User: The target is a DUF1289 domain-containing protein from Verrucomicrobiaceae.

Target sequence: MSASNTNWVCFVCRTSRREPKTSKCIPTCHDCGAECYHIGSKVEVPKREAVKEWRELQAECQRRLDAWREGRQLWRVQRQHFLEKEIARMEALPLNKNRTQKIRELQGELARLLEL

Starting minibinder sequence: SRYYEQIMANLFADNPEAFEKKEDINYVVDFYDKKGNPILGVFAKDKNSAKYFGKIFMDFDDEISSFKIEKI

Computed backbone of the complex, before any changes:
Amino acid sequence: MSASNTNWVCFVCRTSRREPKTSKCIPTCHDCGAECYHIGSKVEVPKREAVKEWRELQAECQRRLDAWREGRQLWRVQRQHFLEKEIARMEALPLNKNRTQKIRELQGELARLLEL
Amino acid sequence: SRYYEQIMANLFADNPEAFEKKEDINYVVDFYDKKGNPILGVFAKDKNSAKYFGKIFMDFDDEISSFKIEKI
């Protein structure tokens, strides 16, 4: 796997650091101790004195996090509705061994989804 | 995890088509944990994009144990 690095930034200090894509932990800022934010390898890190560019970057990072969180929540709701409808559809069909097994699988998936 | 959330947020921002169902979307990629629980689904325009999303999401999210591509 690539050993390439990706950029993490501290919005308090307007600094950046590079970490391997495989690091698996959120780095903390060496200067202030705050948790850093991932911006990836495609976004150019502004110069420290470019306060407006840093403010814009922070807003974009927050928008990206919010969009991901919202999308995951929407997926969870849609998946639950799909499972409930599919179970009901299958229960209305004539009995056979394949139907019974599929219902059991769907019910298991639904139960685990609801525990989330 | 918060780490993977930050990685995934940027990954989705770089691949905006995975967030929105449009008329030309033909595939869904469903992701499952090691116990078989569904944890995420994304959209793909074609089969190659679906395979690409399956691979990169598994590489970055170790909660994902498997994925399945479904034509819609």

All structures and binding outcomes here are computed predictions, with no experiment behind them.

Indicate whether the binder substitution P38I raises, lowers or preserves binding to the target.

Model: It raises predicted binding. In a binder loop, P38 rests against the target's W75 and E109. Isoleucine keeps both and also reaches R79, although the binder's D30 loses its salt bridge to that arginine. The branched hydrocarbon probably covers this helical surface better. This variant becomes the template, the best design so far, on which further substitutions are made.

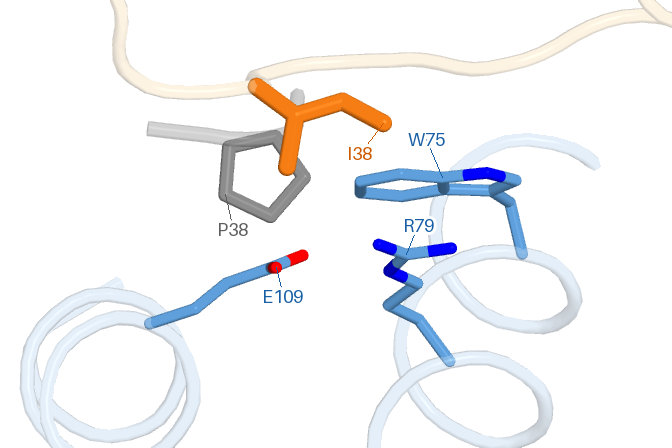
P38I beside the target's W75, R79 and E109, with the old side chain gray, the new one orange and target residues blue. These views use one predicted model apiece and draw its polar contacts as dashes; the discussion ignores those that don't recur across predictions.

User: How would Q6K+I39V+L40A change the binder's engagement with the target?

Model: It weakens predicted engagement severely, leaving no reliable pose. In the template, Q6 on the first helix lies against the target's W8 and Y37 and hydrogen-bonds to the H38 backbone. On the second strand, L40 contacts the target's R72 and W75, which I39 only grazes. Lysine may fit poorly where glutamine sat, and alanine covers less than leucine, but their effects cannot be separated.

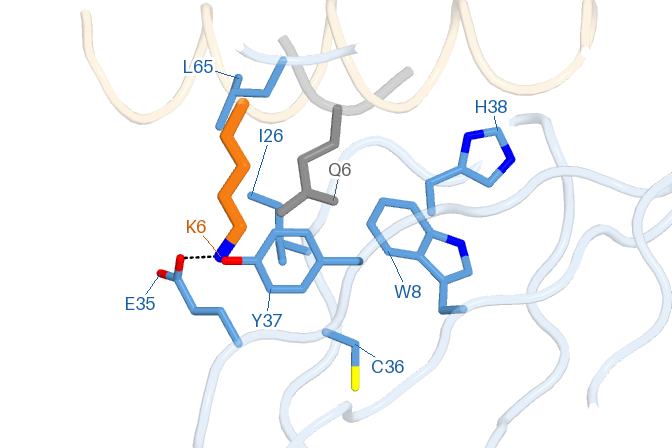
Q6K among the target's W8, Y37, H38 and neighboring residues.

User: Does L40V alone impair binding?

Model: Yes, predicted binding is impaired. Leucine leans on the target's R72 and W75, whereas valine only brushes W68 and W75, and the binder's F57 loses contact with W68. Valine seems too short to reach across this gap, so the template keeps leucine.

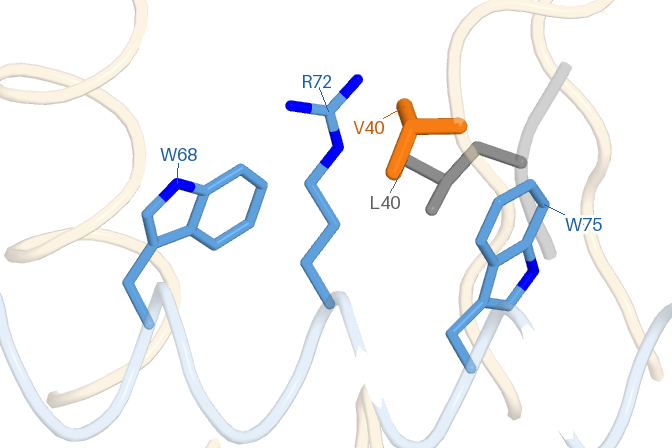
L40V near the target's W68, R72 and W75.

User: Would A9G be a gain or a loss for binding?

Model: A predicted loss. The methyl group of A9, in the first helix, nestles against the target's R64 and L65, while glycine makes only glancing contact with R64 and W68. Removing the methyl probably leaves a gap, and glycine also tends to destabilize helices.

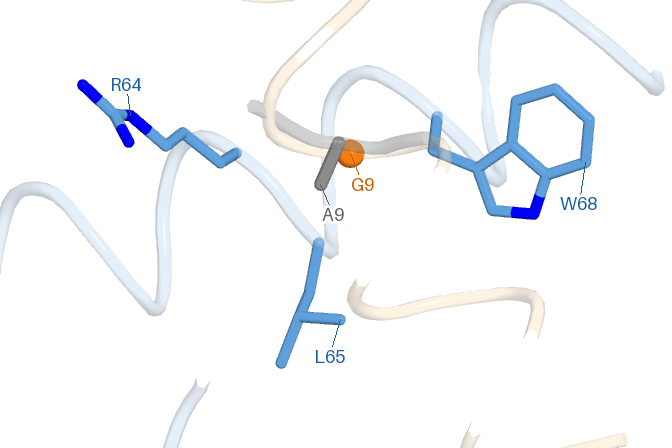
A9G facing the target's R64, L65 and W68.

User: Does V42M raise, lower or preserve binding?

Model: It raises predicted binding, and M42 joins the template. Neither residue at this second-strand position touches the target consistently, but the binder's F19 now meets the target's R72 and W75. The effect may be indirect, through altered packing within the binder.

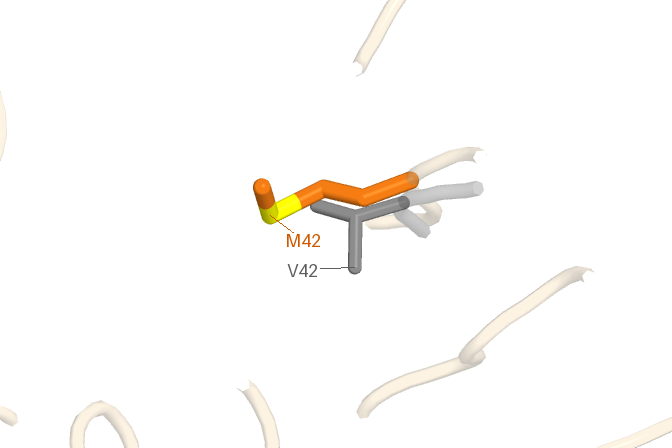
V42M, with no target residue close enough to be drawn.

User: How would I39R+F57Y change engagement?

Model: It weakens engagement in the prediction. Arginine reaches the target's L116, where isoleucine only skimmed W75. On the second helix, however, tyrosine gives up the contact F57 had with the target's W68, and the binder's Y4 and F19 part from W68 and W75, respectively. Poorer coverage of these tryptophans is a plausible cause, though neither substitution is isolated.

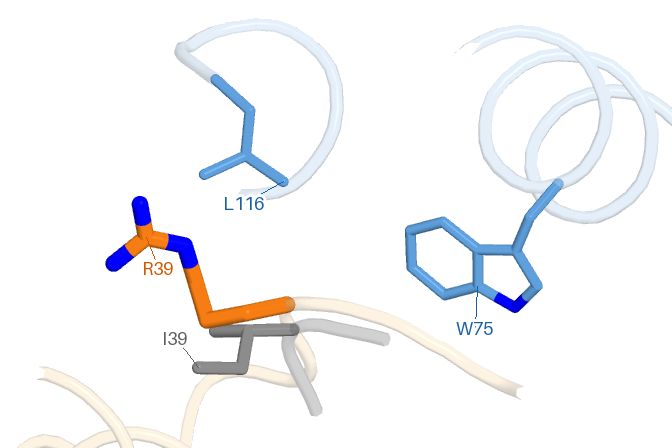
I39R with the target's W75 and L116.

User: Does Y4V+F60V impair binding?

Model: No, predicted binding improves, and both enter the template. V4 abandons the tyrosine's contact with the target's W68, and position 60 trades a faint touch on K21 for one on K24. Meanwhile the binder's E5 settles on W68, I7 meets W8, and the backbone of D59 hydrogen-bonds to K24. Shedding the bulky rings may let their neighbors seat better.

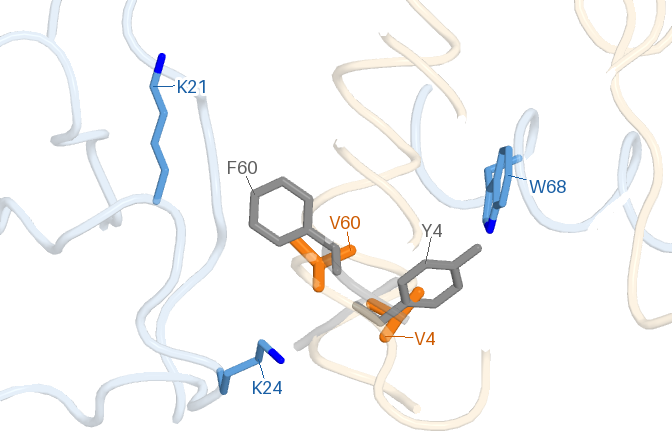
F60V and Y4V with the target's K21, K24 and W68.

User: Would R2I be a gain or a loss?

Model: Neither, by prediction. Near the start of the first helix, a salt bridge to the target's E35 gives way to nonpolar contact with I26, and the binder's N10 loses its hydrogen bond to the target's H38 backbone. The changes appear to balance, and the template retains R2.

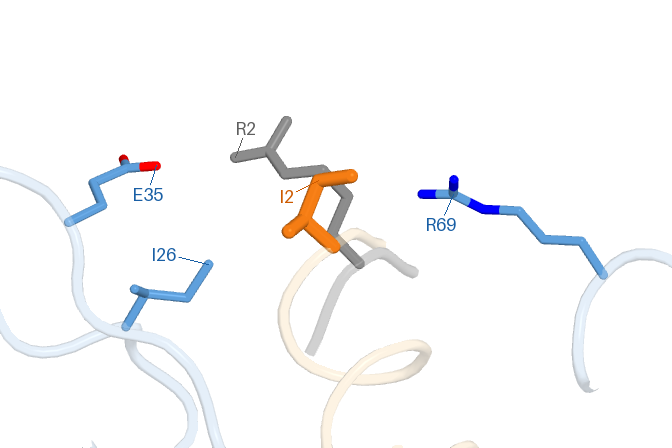
R2I near the target's I26, E35 and R69.

User: Indicate whether D59E+V60I raises, lowers or preserves binding.

Model: It lowers predicted binding. Both second-helix side chains grow, yet each only grazes the target's K24, and the backbone hydrogen bond from position 59 disappears. The binder's I7 also leaves the target's W8, and N10 loses its bond to the H38 backbone. The added bulk may disturb how the binder sits.

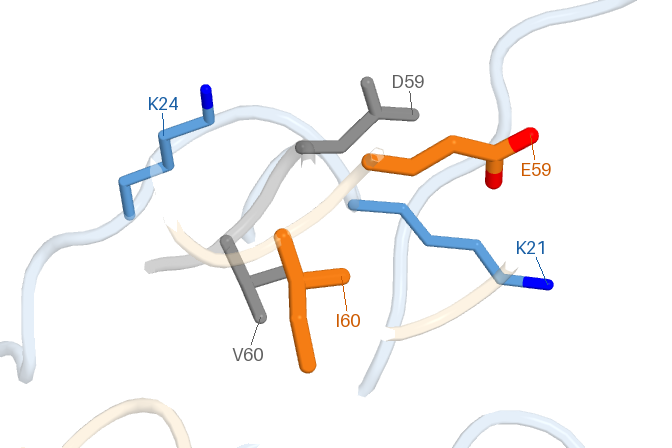
D59E and V60I beside the target's K21 and K24.

User: How would D30N+L40N+F43L change engagement?

Model: It leaves predicted engagement about the same, so the template stands. N40 gives up leucine's packing on the target's W68 and W75. In exchange, two strand positions that lacked stable contacts join in: N30 hydrogen-bonds to W75, and L43 lies against L74, W75 and Q78. These gains may offset the loss.

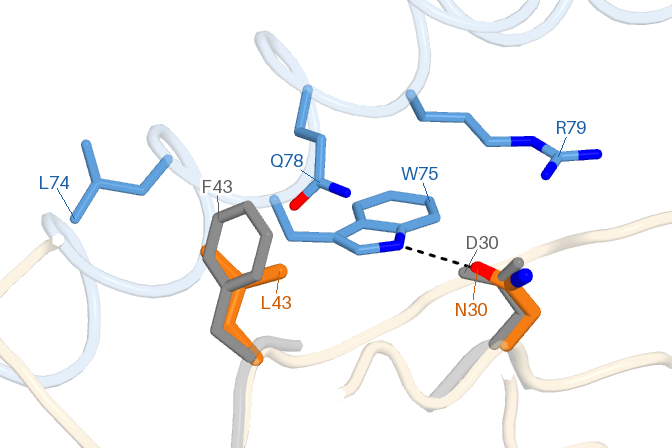
F43L and D30N with the target's L74, W75, Q78 and R79, the old binder laid onto the new pose.

User: Does I7A+I39V impair binding?

Model: Yes, it is predicted to. I7 on the first helix spans the target's W8 and H38, while alanine scarcely reaches H38, and the neighboring Q6 also loses W8. Position 39 only skims the target's W75 either way. That points toward I7A, though it is not tested alone.

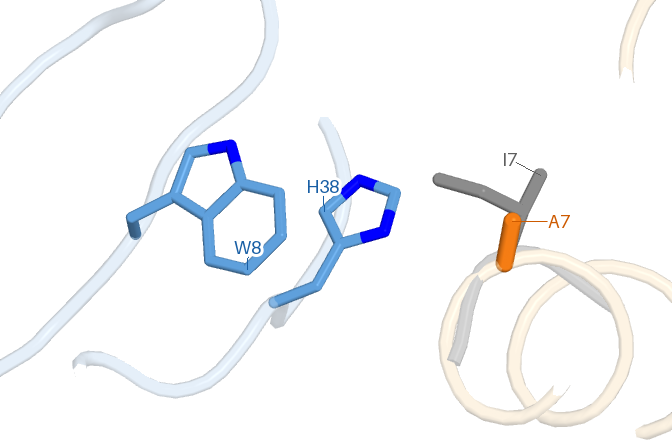
I7A next to the target's W8 and H38.

User: Is N10S+L40D a gain or a loss?

Model: A computed loss. N10, in the first helix, hydrogen-bonds to the target's R64 and to both the backbone and side chain of H38, and also touches I39. The shorter serine retains only contact and a side-chain bond with H38. D40 swaps packing on the target's W68 and W75 for a salt bridge with R72. Either change could contribute.

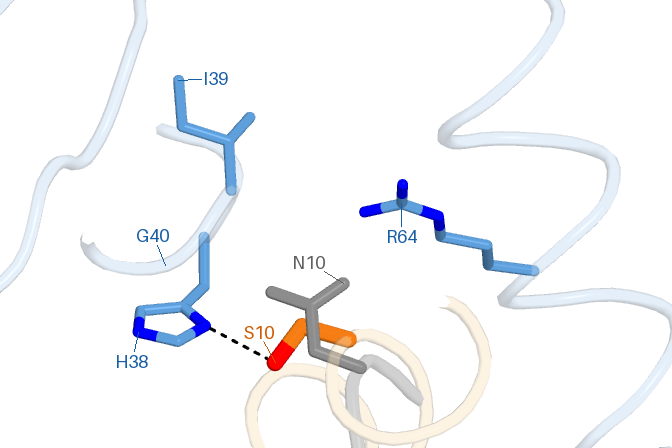
N10S with the target's H38, I39, G40 and R64.

User: Does L40D by itself raise, lower or preserve binding?

Model: It lowers predicted binding. The salt bridge to the target's R72 forms again, but leucine's tryptophan contacts vanish, and the binder's I38 comes away from W75 and R79. The charge pair apparently cannot repay the lost packing. Since L40D is unfavorable alone, the previous variant says little about N10S.

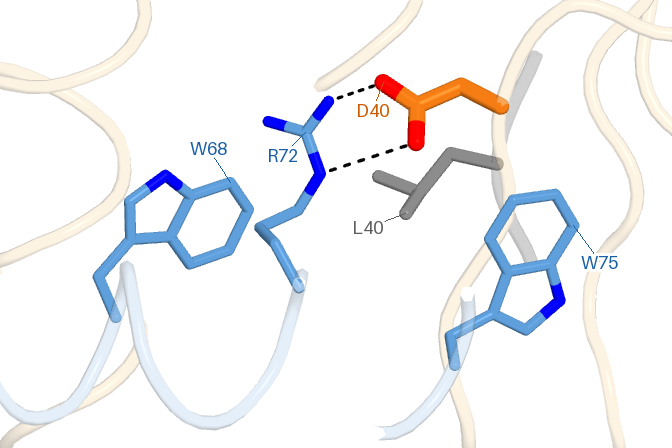
L40D among the target's W68, R72 and W75.

User: How would F12K change engagement?

Model: It is expected to weaken engagement. F12, on the first helix, sets its ring against the target's W68. Lysine still touches W68 and adds a hydrogen bond to the A67 backbone, but the binder's Q6 and I7 both lose the target's W8. A flexible, charged chain probably steadies the helix on the target less well than a ring.

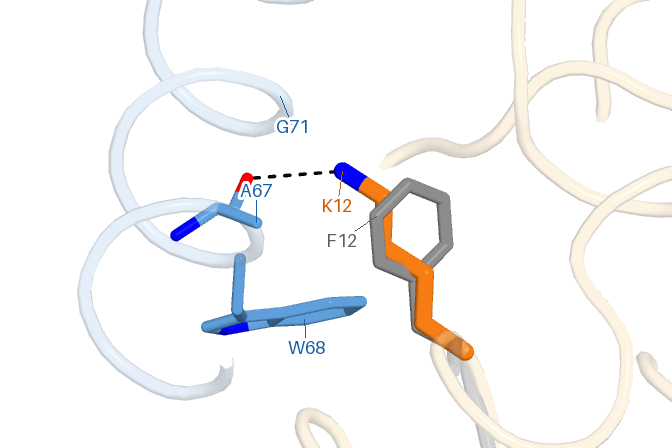
F12K beside the target's A67, W68 and G71.

User: Does Y3F+E5L+M42K impair binding?

Model: Yes, drastically in the prediction, with no dependable pose remaining. In the template, Y3 fits among the target's W8, K24, C25 and I26 and hydrogen-bonds to the backbone of K21 and K24. E5 lies on W68 and forms a salt bridge with R69. The variant removes both the hydroxyl and the carboxylate from the first helix, and puts a charge at position 42, which may disturb the binder's own packing. Any of these could be responsible.

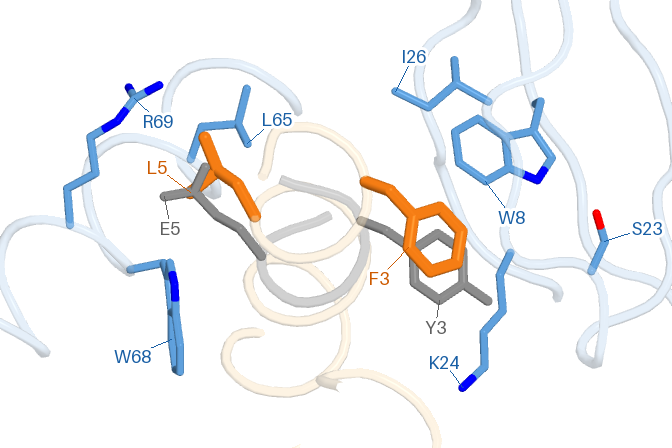
Y3F and E5L with the target's W8, K24, I26, W68, R69 and nearby residues.

User: Would A13Y be a gain or a loss?

Model: A loss in predicted binding. A13 sits against the target's R64, while tyrosine reaches instead to V43, L57 and E60. The binder's F12 shifts from W68 to R64, and N10 loses a hydrogen bond to H38. The large ring seems to find new contacts at the cost of displacing the first helix.

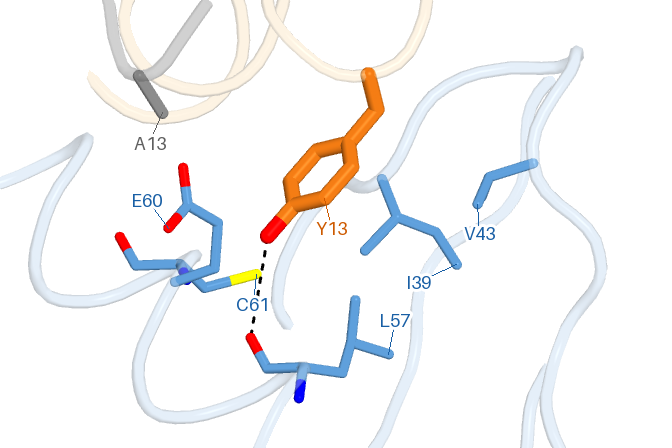
A13Y with the target's V43, L57, E60 and their neighbors, the old binder laid onto the new pose.

User: Indicate whether A9V+N10A raises, lowers or preserves binding.

Model: It lowers predicted binding sharply. V9 contacts the target's C61 and L65 but no longer R64, and A10 touches H38 without any of asparagine's hydrogen bonds. The binder's I7 loses W8 and H38, and R2 ends up near the like-charged R69. Crowding at position 9 and lost polar anchoring at 10 may both unseat the helix.

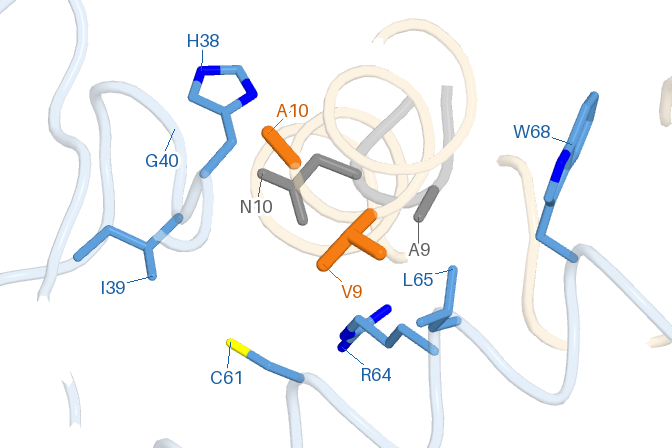
N10A and A9V with the target's H38, C61, R64, L65 and surrounding residues.

User: How would D14E+K21P+L40N change engagement?

Model: It strengthens predicted engagement, and this variant becomes the template. N40 exchanges tryptophan packing for a hydrogen bond to the target's R72. E14, on the first helix, touches the target's K42 without the former salt bridge, and binder loop position 21 stays off the interface. Elsewhere, the binder's A9 gains W68 and V28 gains R79, while N10 loses its hydrogen bonds to H38. Proline might stiffen the loop, but these mixed changes do not clearly explain the improvement or single out a substitution.

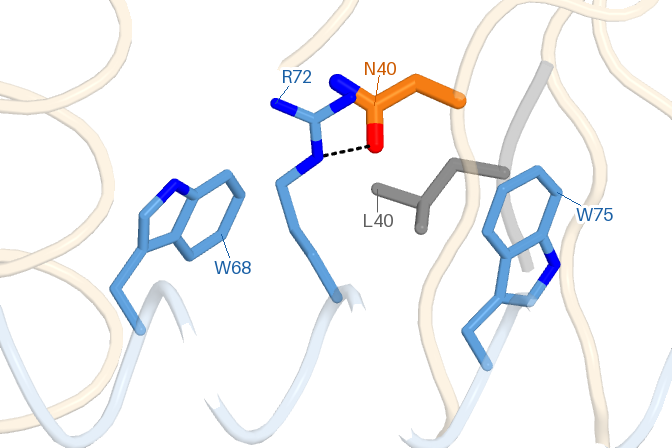
L40N near the target's W68, R72 and W75.

User: Does D30N impair binding?

Model: No, predicted binding is left essentially intact, and the template keeps D30. On the first strand, aspartate now hydrogen-bonds to the target's W75 and pairs with R79, but also lies near the negative E109. Asparagine keeps the hydrogen bond and drops both attraction and repulsion, which may roughly cancel.

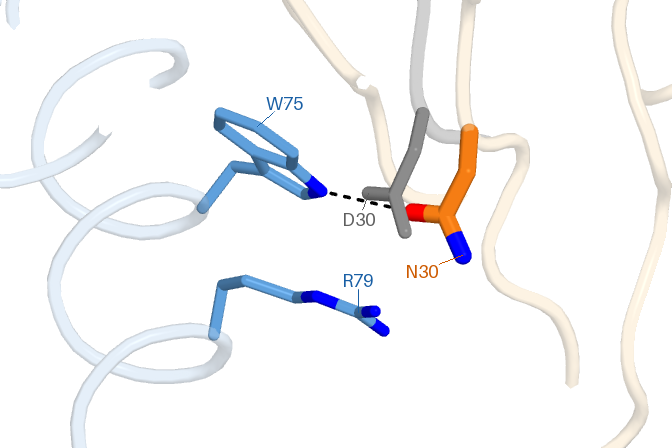
D30N beside the target's W75 and R79.

User: Which design is best overall, and what does this target want from a binder?

Model: The best carries Y4V+D14E+K21P+P38I+L40N+V42M+F60V. Its modelled interface is confident, and its predicted binding is far better than the starting design's.

Final sequence: SRYVEQIMANLFAENPEAFEPKEDINYVVDFYDKKGNIINGMFAKDKNSAKYFGKIFMDVDDEISSFKIEKI

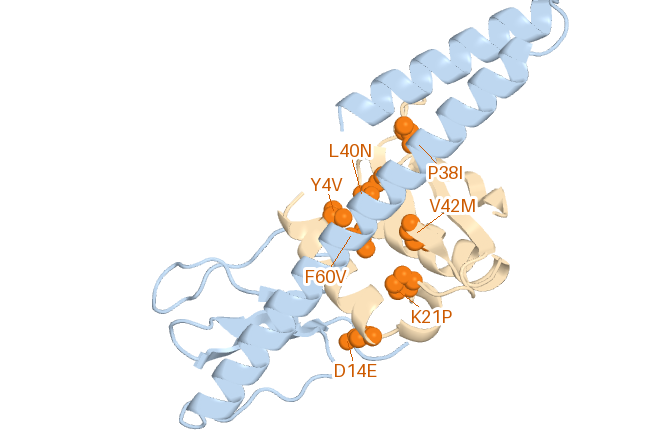
The final complex, with the target pale blue, the binder pale orange and side chains that differ from the start as orange spheres.

The predictions favor a closely seated first helix. They support a small side chain at binder positions 9 and 13, against the target's R64, and an aromatic ring at 12, against W68. Variants that replace Y3, E5, Q6, I7 or N10 all fare worse, though always with other substitutions present. Their contacts suggest keeping hydrogen-bonding groups at 3, 6 and 10 for the target's K21 and H38 regions and R64, an acid at 5 for R69, and a hydrophobic chain at 7 for W8 and H38.

Around the target's W75, isoleucine is favored over proline at binder position 38. Position 40 accommodates leucine or, alongside other changes, a neutral asparagine that can bond to R72. Behind the interface, methionine is preferred to valine at 42, and valines at 4 and 60 together do better than aromatics. Charge appears dispensable at 2 and 30.

The predictions argue against glycine at 9, lysine at 12, tyrosine at 13, and valine or aspartate at 40. On this target, a new salt bridge or hydrogen bond does not appear to make up for disturbed packing around W8, W68 and W75.